Researcher: The target is an erythromycin esterase family protein from Bacteroidota: MFENAKWIVENKSKNGKAFIWAHNEHINNKGFGNYSNRNIYNFGRHMKEYFKNDYYSVGFDFGTGTQAGYFSNTNEKPSWKKVELNKPFAKTYAETLIDTKDEIYFIDIYKALNGSSSNFFKKKTEQIVAGGGGFNPKNNHLYQKKFSEMYDGLIFVKNITLPTNNLISK

The starting binder is a nanobody: QLQLVESGGGLVQAGGSLRLSCTASGSTNPAGWFRQGPGKEREFVAYISYTGSITYYADSVKGRFTISRDNAKNTLYLQMNSLKSEDTAVYYCAASRLPFTELDVWGKGTRVTVSS

The two are predicted to dock like this:
């Protein structure tokens, strides 16, 4: 992924600009999984080390809303179900980030680090990470993150909804 | 175009109390109070999030000052108790339209004088 993106930016893009859309686990500046000094390198960390300030990662997070989750067990047919999250999980970034009048907003993390919110973004705090099975509340989706080292910007969505074209079948 | 207007400053005896108000011309996200004493640099006093669930205080005022807000009135408050002569300053309110960003809109200030 990194070598292909590097080649495209350097050889095919006009003005040397590209937009890359992927999951938070792929685009962040640090790596996969819980924050540590030994994170396995992701796409975003390779991009950040090579392009430095010419790579700008934008993380996504949310407060409440509706998601899809894949449910399987030995006694019933596996299925996709609608899952409601009515409040952020305690001790997560989202628990604090939801404290706003805005339904959707953007934070430039570097700019926030120069202000009164710097300690909040520098703390190791949890974030929801949902895999290919979506959000199943029976699973542990909470991973320790450090937003100050992982994202250059953040989009926060107060309340998320299911896509209209991906309604959960019965 | 967001405007902030402080009020409630005045002369008060040491040990006394005073309540400052800051009225905004529109809705704000985080907000706070700062102060500048005679011959000193401006210093942080207190901060409040949009809902009021998150507050911060300078160590010099912790336990004596309380920040609060009424979003229906677009008004920020600072309750100042157990006032000391070193609390003498021009008090400024500040706010931002954006959450979790630097407070970049400022009022003109209101003077507080604490007499012994």
């Amino acid at each position: 992924m990194f070598e292909n993106a590097k080649w495209i930016v350097e050889n095919k893009s006009k003005n040397g600009k590209a937009f890359i859309w992927a999951h938070n686990e792929h685009i962040n500046n640090k790596g996969f999984g819980n924050y540590s000094n030994r994170n396995i390198y992701n796409f975003g960390r390779h991009m950040k080390e090579y392009f430095k300030n010419d790579y700008y990662s934008v993380g996504f997070d949310f407060g409440t809303g509706t998601q899809a989750g894949y449910f399987s067990n030995t006694n019933e047919k596996p299925s996709w179900k609608k899952v409601e999250l009515n409040k952020p999980f305690a001790k997560t970034y989202a628990e604090t980030l939801i404290d706003t009048k805005d339904e959707i907003y953007f934070i430039d993390i570097y700019k926030a680090l120069n202000g009164s919110s710097s300690n909040f973004f520098k703390k190791k705090t949890e974030q929801i990470v949902a895999g290919g099975g979506g959000f199943n509340p029976k699973n542990n989706h909470l991973y320790q993150k450090k937003f100050s080292e992982m994202y250059d910007g953040l989009i926060f969505v107060k309340n998320i909804t299911l896509p209209t074209n991906n309604l959960i079948s019965k | 175009q967001l405007q902030l207007v402080e009020s409630g400053g005045g002369l008060v005896q040491a040990g006394g109390s005073l309540r400052l108000s800051c009225t905004a011309s529109g809705s704000t996200n985080p907000a706070g109070w700062f102060r500048q004493g005679p011959g000193k640099e401006r210093e942080f006093v207190a901060y409040i999030s949009y809902t009021g669930s998150i507050t911060y205080y300078a160590d010099s005022v912790k336990g004596r000052f309380t920040i609060s807000r009424d979003n229906a009135k677009n008004t920020l408050y600072l309750q100042m108790n157990s006032l000391k002569s070193e609390d003498t300053a021009v008090y400024y309110c500040a706010a931002s339209r954006l959450p979790f960003t630097e407070l970049d809109v400022w009022g003109k200030g209101t003077r507080v004088t604490v007499s012994s």

Where does it sit?

Modeller: On the target's loop from D99 to D102 and a neighbouring hydrophobic patch that includes L97, Y105 and F121. Numbering is sequential along each chain, not by an antibody scheme. The structures, and the binding outcomes judged from them, are computed rather than measured. Each candidate is compared with the template, the best design so far.

Researcher: What comes of editing the binder from T to Y at position 28 and I to Q at position 54?

Modeller: Predicted binding is improved, and both edits enter the template. Q54 hydrogen-bonds to the target's T96, where isoleucine only packed, while position 28 still just grazes the target's K101. The new bond may help, but neither edit is isolated.

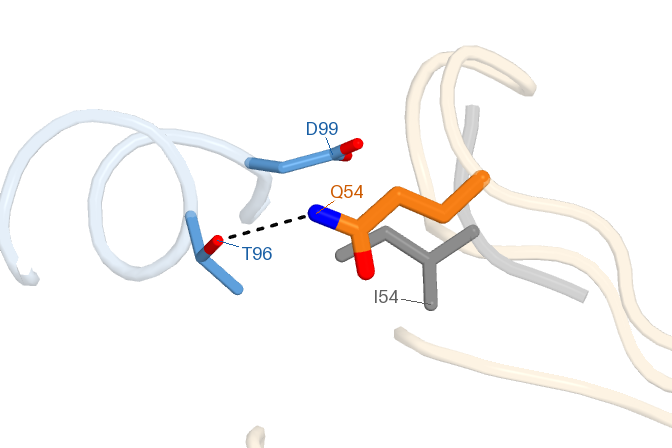
I to Q at position 54 near target T96 and D99, with the old side chain gray, the new one orange and target residues blue. These views use one predicted model apiece and draw its polar contacts as dashes; a bond that most other predictions lack is treated as absent in the text.

Researcher: And Y to N at position 50?

Modeller: Predicted binding is greatly reduced, with no reliable placement of the binder. Y50 lies against target D99, T100 and K101, and its backbone bonds to D99. Asparagine probably cannot replace that broad ring surface.

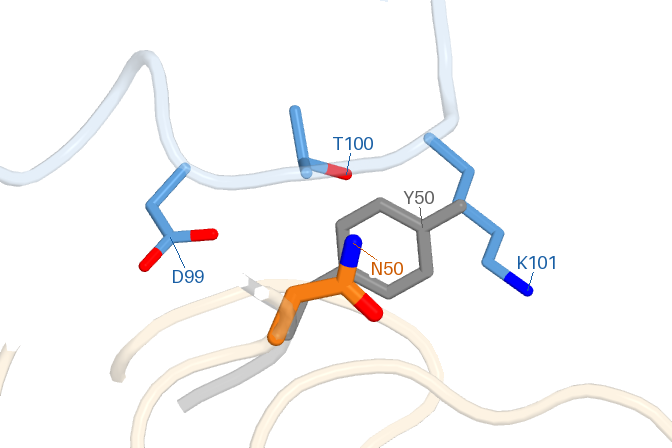
Y to N at position 50, with target D99, T100 and K101.

Researcher: What about S to R at position 27?

Modeller: Predicted binding is essentially unchanged, so the template stays. Arginine keeps the contact with target K101 and adds a hydrogen bond to its backbone, without evident benefit.

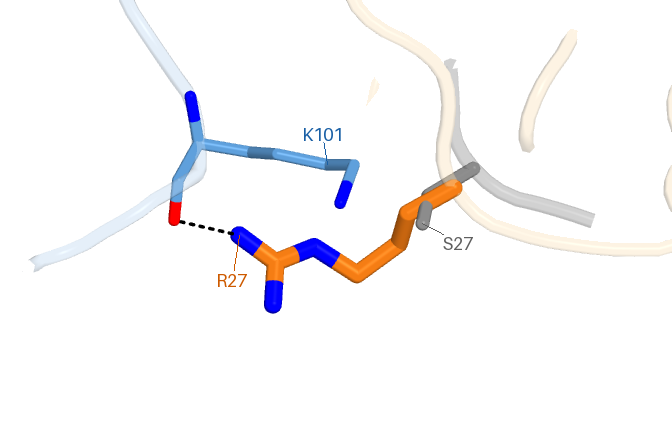
S to R at position 27, beside target K101.

Researcher: Y to Q at position 28, with Y to L at position 50?

Modeller: The pair is computed to be very unfavorable, and no dependable pose emerges. Y28 only brushes the target, so losing the Y50 ring from the target loop is the likelier cause.

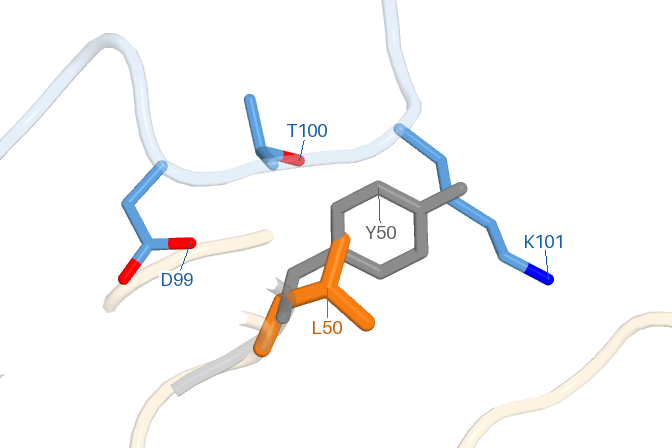
Y to L at position 50, with target D99, T100 and K101.

Researcher: How does N to W at position 29 fare?

Modeller: Predicted binding is sharply reduced, leaving the pose uncertain. N29 hydrogen-bonds to target D102 and the backbone of target K101. Tryptophan is probably too bulky for this polar spot.

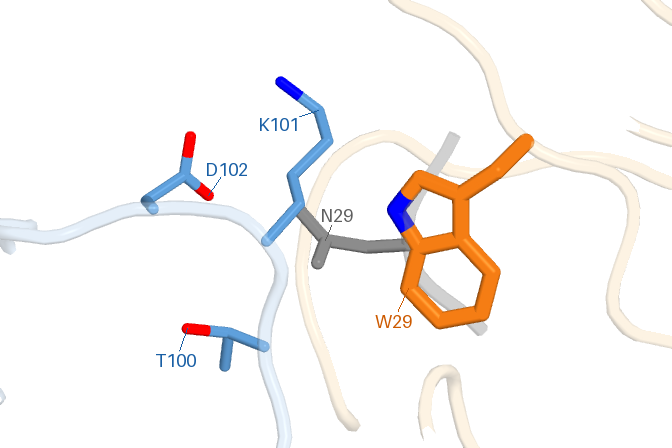
N to W at position 29, overlaid on the template's pose near target T100, K101 and D102.

Researcher: And N to D at position 29?

Modeller: Predicted binding is about the same, and the template keeps asparagine. Aspartate retains the bond to the target's K101 backbone but loses the one to target D102. Its similar size may explain the tolerance.

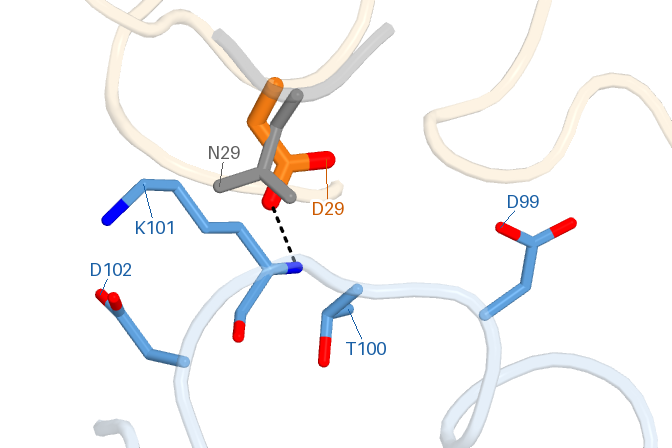
N to D at position 29, beside target D99 through D102.

Researcher: What of Y to G at position 50, G to R at position 52 and S to R at position 53?

Modeller: Together they are computed to be highly unfavorable, with no trustworthy pose. They remove the Y50 ring and the S53 hydroxyl that bonds to target D99, while adding two long side chains. Any of these could contribute.

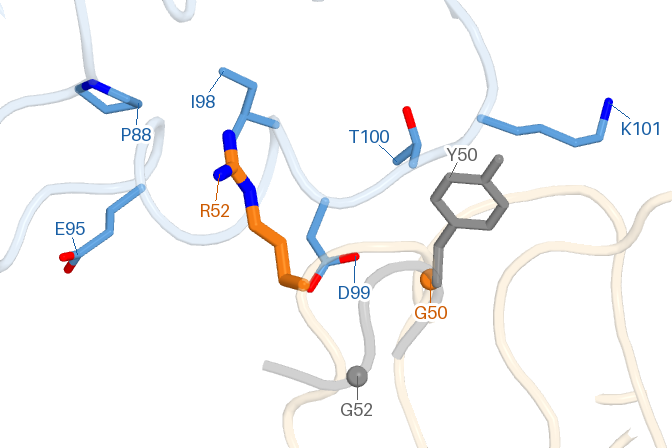
Y to G at position 50 and G to R at position 52, overlaid on the template's pose near target D99, T100 and K101.

Researcher: E to D at position 102?

Modeller: Predicted binding is greatly improved, and this becomes the template. The binder's D102 keeps glutamate's bond to the target's S116 backbone and adds one to its side chain. Binder Y47 now meets target S116 and F120, and binder S49 meets F120, though Q54 loses its bond to target T96. The shorter acid may let this face settle closer.

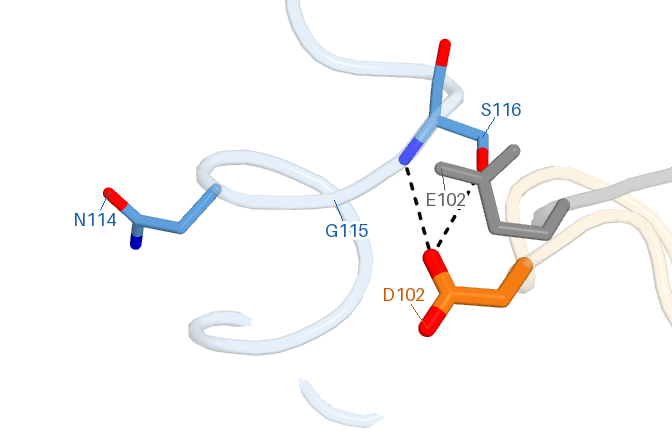
E to D at position 102, with target N114, G115 and S116.

Researcher: N to D at position 29, T to S at position 51 and Q to I at position 54?

Modeller: Predicted binding is much reduced. S51 keeps its bonds to target D99, but I54 gives up glutamine's contact with target F120, as do binder Y47 and S49. Retreat from that ring may matter, though no single edit can be blamed.

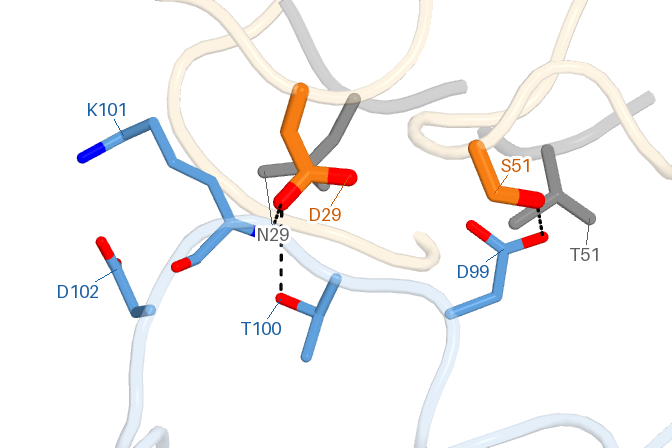
N to D at position 29 and T to S at position 51, beside target D99 through D102.

Researcher: How about Y to R at position 50, T to S at position 51 and Y to S at position 56?

Modeller: This candidate is computed to be strongly unfavorable. Arginine still lies along the target loop, but S56 loses tyrosine's contacts with target N119 and F120, and binder Y47 and S49 lose packing too. Removing either aromatic ring could be costly.

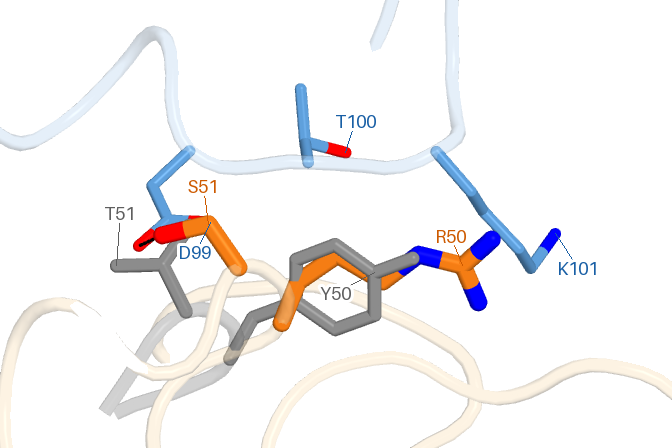
Y to R at position 50 and T to S at position 51, with target D99, T100 and K101.

Researcher: S to T at position 27, N to Q at position 29 and F to L at position 100?

Modeller: There is a large reduction in predicted binding. T27 and Q29 preserve their predecessors' contacts, whereas L100 no longer reaches target T100 or Y105, and binder Y47 disengages. Leucine may fill the hydrophobic patch less well, though it is not tested alone.

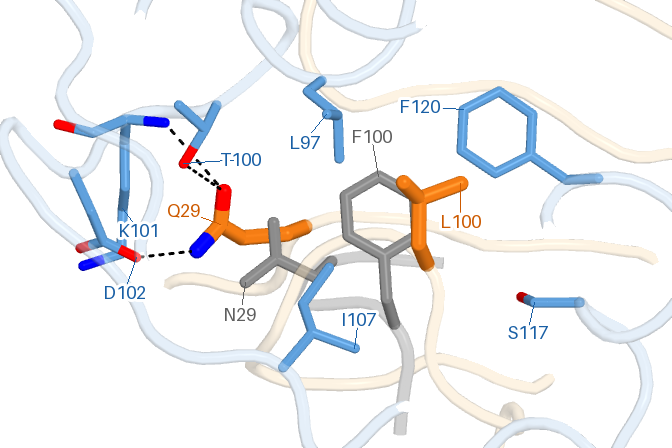
F to L at position 100 and N to Q at position 29, with target residues including L97, K101 and F120.

Researcher: What does T to S at position 51 do by itself?

Modeller: Predicted binding is reduced. Serine keeps both hydrogen bonds to target D99 but loses the packing against it, suggesting that threonine's methyl group contributes.

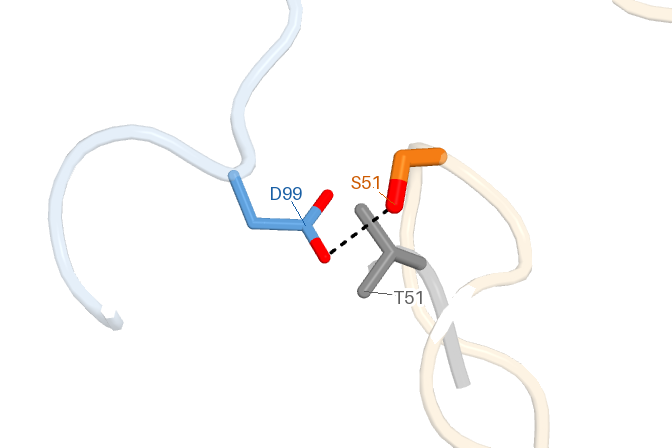
T to S at position 51, beside target D99.

Researcher: And P to G at position 30, T to S at position 51 and Q to F at position 54?

Modeller: The combination is computed to be favorable, and all three join the template. F54 rests against target N119 and F120, although binder Y56 loses some contact there, and G30 makes no steady contact. Since S51 alone is unfavorable, the new aromatic packing or glycine's flexibility presumably outweighs its cost.

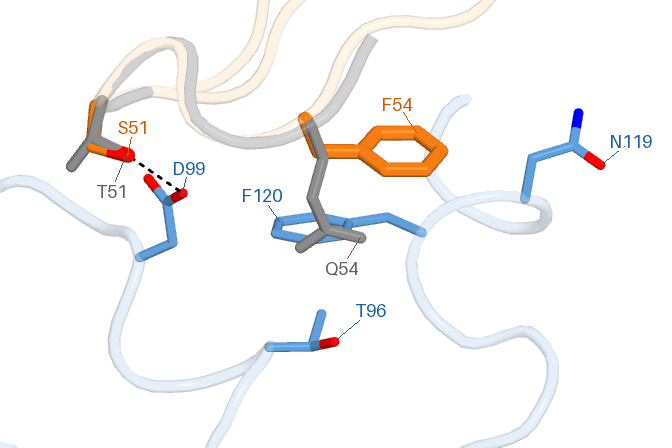
Q to F at position 54 and T to S at position 51, with target T96, D99, N119 and F120.

Researcher: Y to T at position 28, F to I at position 54 and D to E at position 102?

Modeller: Predicted binding is greatly reduced. I54 loses the contacts with target N119 and F120, and binder Y47 leaves target S116 and S117. Positions 28 and 102 make only glancing contact in this template, so the lost ring is a plausible, unproven cause.

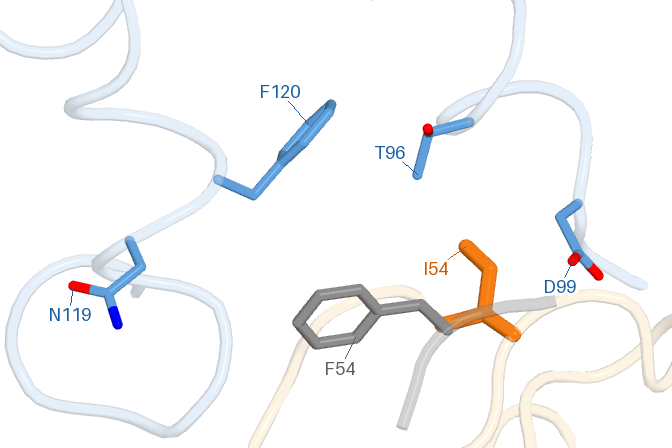
F to I at position 54, with target T96, D99, N119 and F120.

Researcher: R to E at position 97, with D to E at position 102?

Modeller: These are computed to be very unfavorable. Position 97 hardly touches the target either way, and E102 actually gains contact with target G115 and S116, so their own contacts do not explain it. Binder Y47 and S49 lose packing, hinting at an indirect effect.

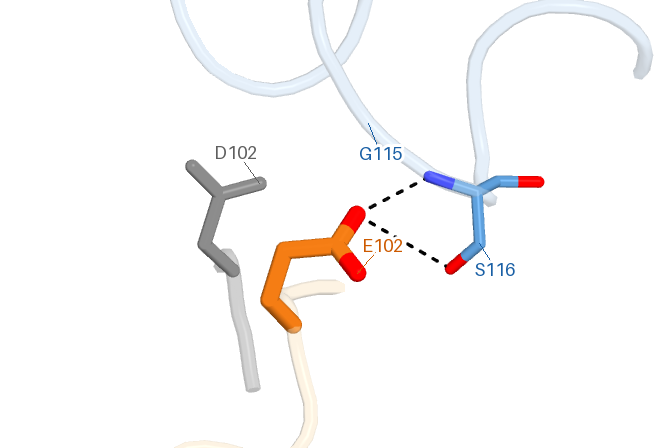
D to E at position 102, beside target G115 and S116.

Researcher: What about Y to Q at position 28, Y to A at position 47 and L to Q at position 103?

Modeller: Predicted binding is steeply reduced. Alanine loses tyrosine's packing against target S116 and its bond to target S117, while Q103 loses leucine's contact with S116. Together these losses probably loosen that edge of the interface.

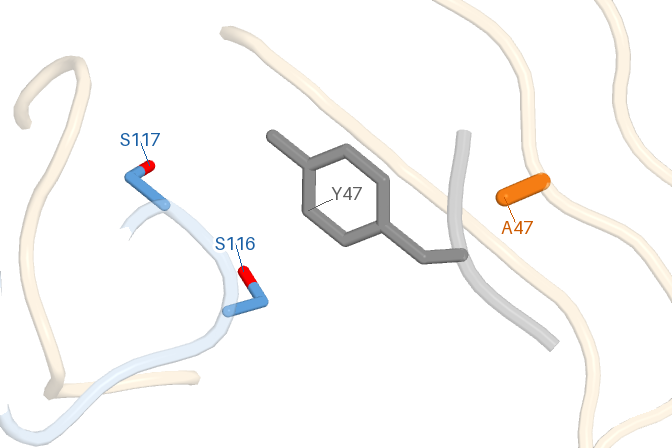
Y to A at position 47, with target S116 and S117.

Researcher: F to I at position 54, R to D at position 97 and F to L at position 100?

Modeller: The set is computed to be strongly unfavorable. D97 forms a salt bridge with target K101, but I54 leaves target N119 and F120, and L100 loses target T96, T100, Y105 and F121. The charge pair apparently cannot offset the missing rings.

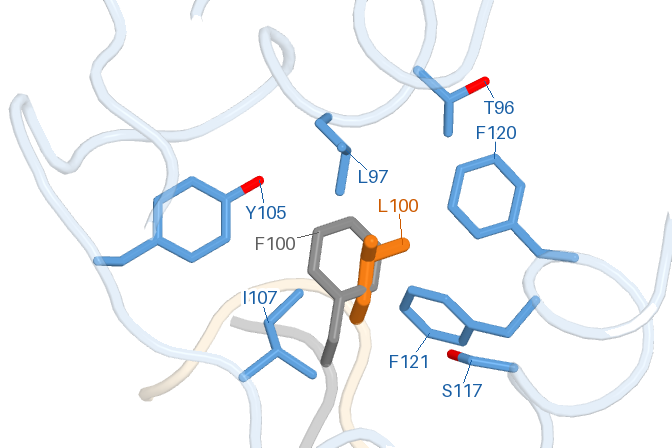
F to L at position 100, with target residues including L97, Y105, F120 and F121.

Researcher: And N to Y at position 29?

Modeller: Predicted binding is much reduced, and the binder cannot be placed with confidence. As with tryptophan, a large ring probably does not fit where asparagine bonds to target K101 and D102.

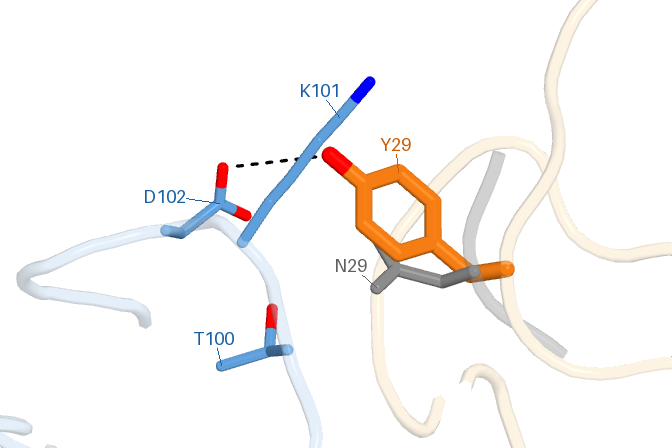
N to Y at position 29, with target T100, K101 and D102.

Researcher: Which design is best overall?

Modeller: The current template: QLQLVESGGGLVQAGGSLRLSCTASGSYNGAGWFRQGPGKEREFVAYISYSGSFTYYADSVKGRFTISRDNAKNTLYLQMNSLKSEDTAVYYCAASRLPFTDLDVWGKGTRVTVSS

It carries T to Y at position 28, P to G at position 30, T to S at position 51, I to F at position 54 and E to D at position 102. Predicted binding is greatly improved over the start, with moderate confidence in the modelled interface.

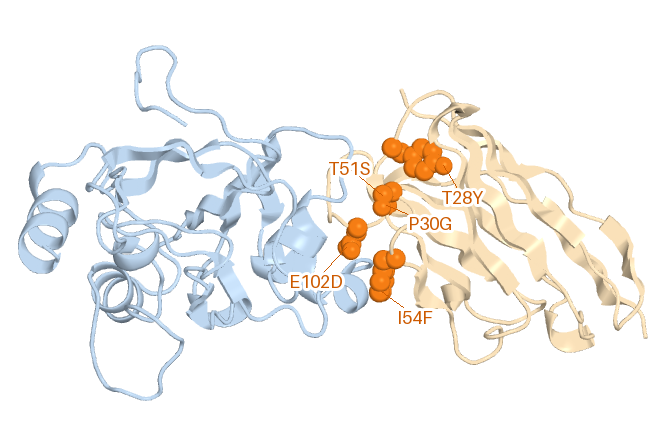
The final complex, with the target pale blue, the binder pale orange and side chains that differ from the start as orange spheres.

Researcher: What does this target want from a binder?

Modeller: At the target's D99 to D102 loop, the predictions favor compact hydrogen-bonding side chains at binder positions 29, 49, 51 and 53, with the Y50 ring alongside. At 51, threonine is preferred to serine when compared directly.

They also favor aromatic packing, with F100 on the hydrophobic patch, F54 and Y56 around target N119 and F120, and Y47 beside L103 at target S116, though that evidence comes from combined edits. At binder position 102, aspartate is clearly favored over glutamate.

The predictions argue against bulky rings at 29, replacing the interface aromatics, or counting on an extra hydrogen bond or salt bridge to make up for lost packing.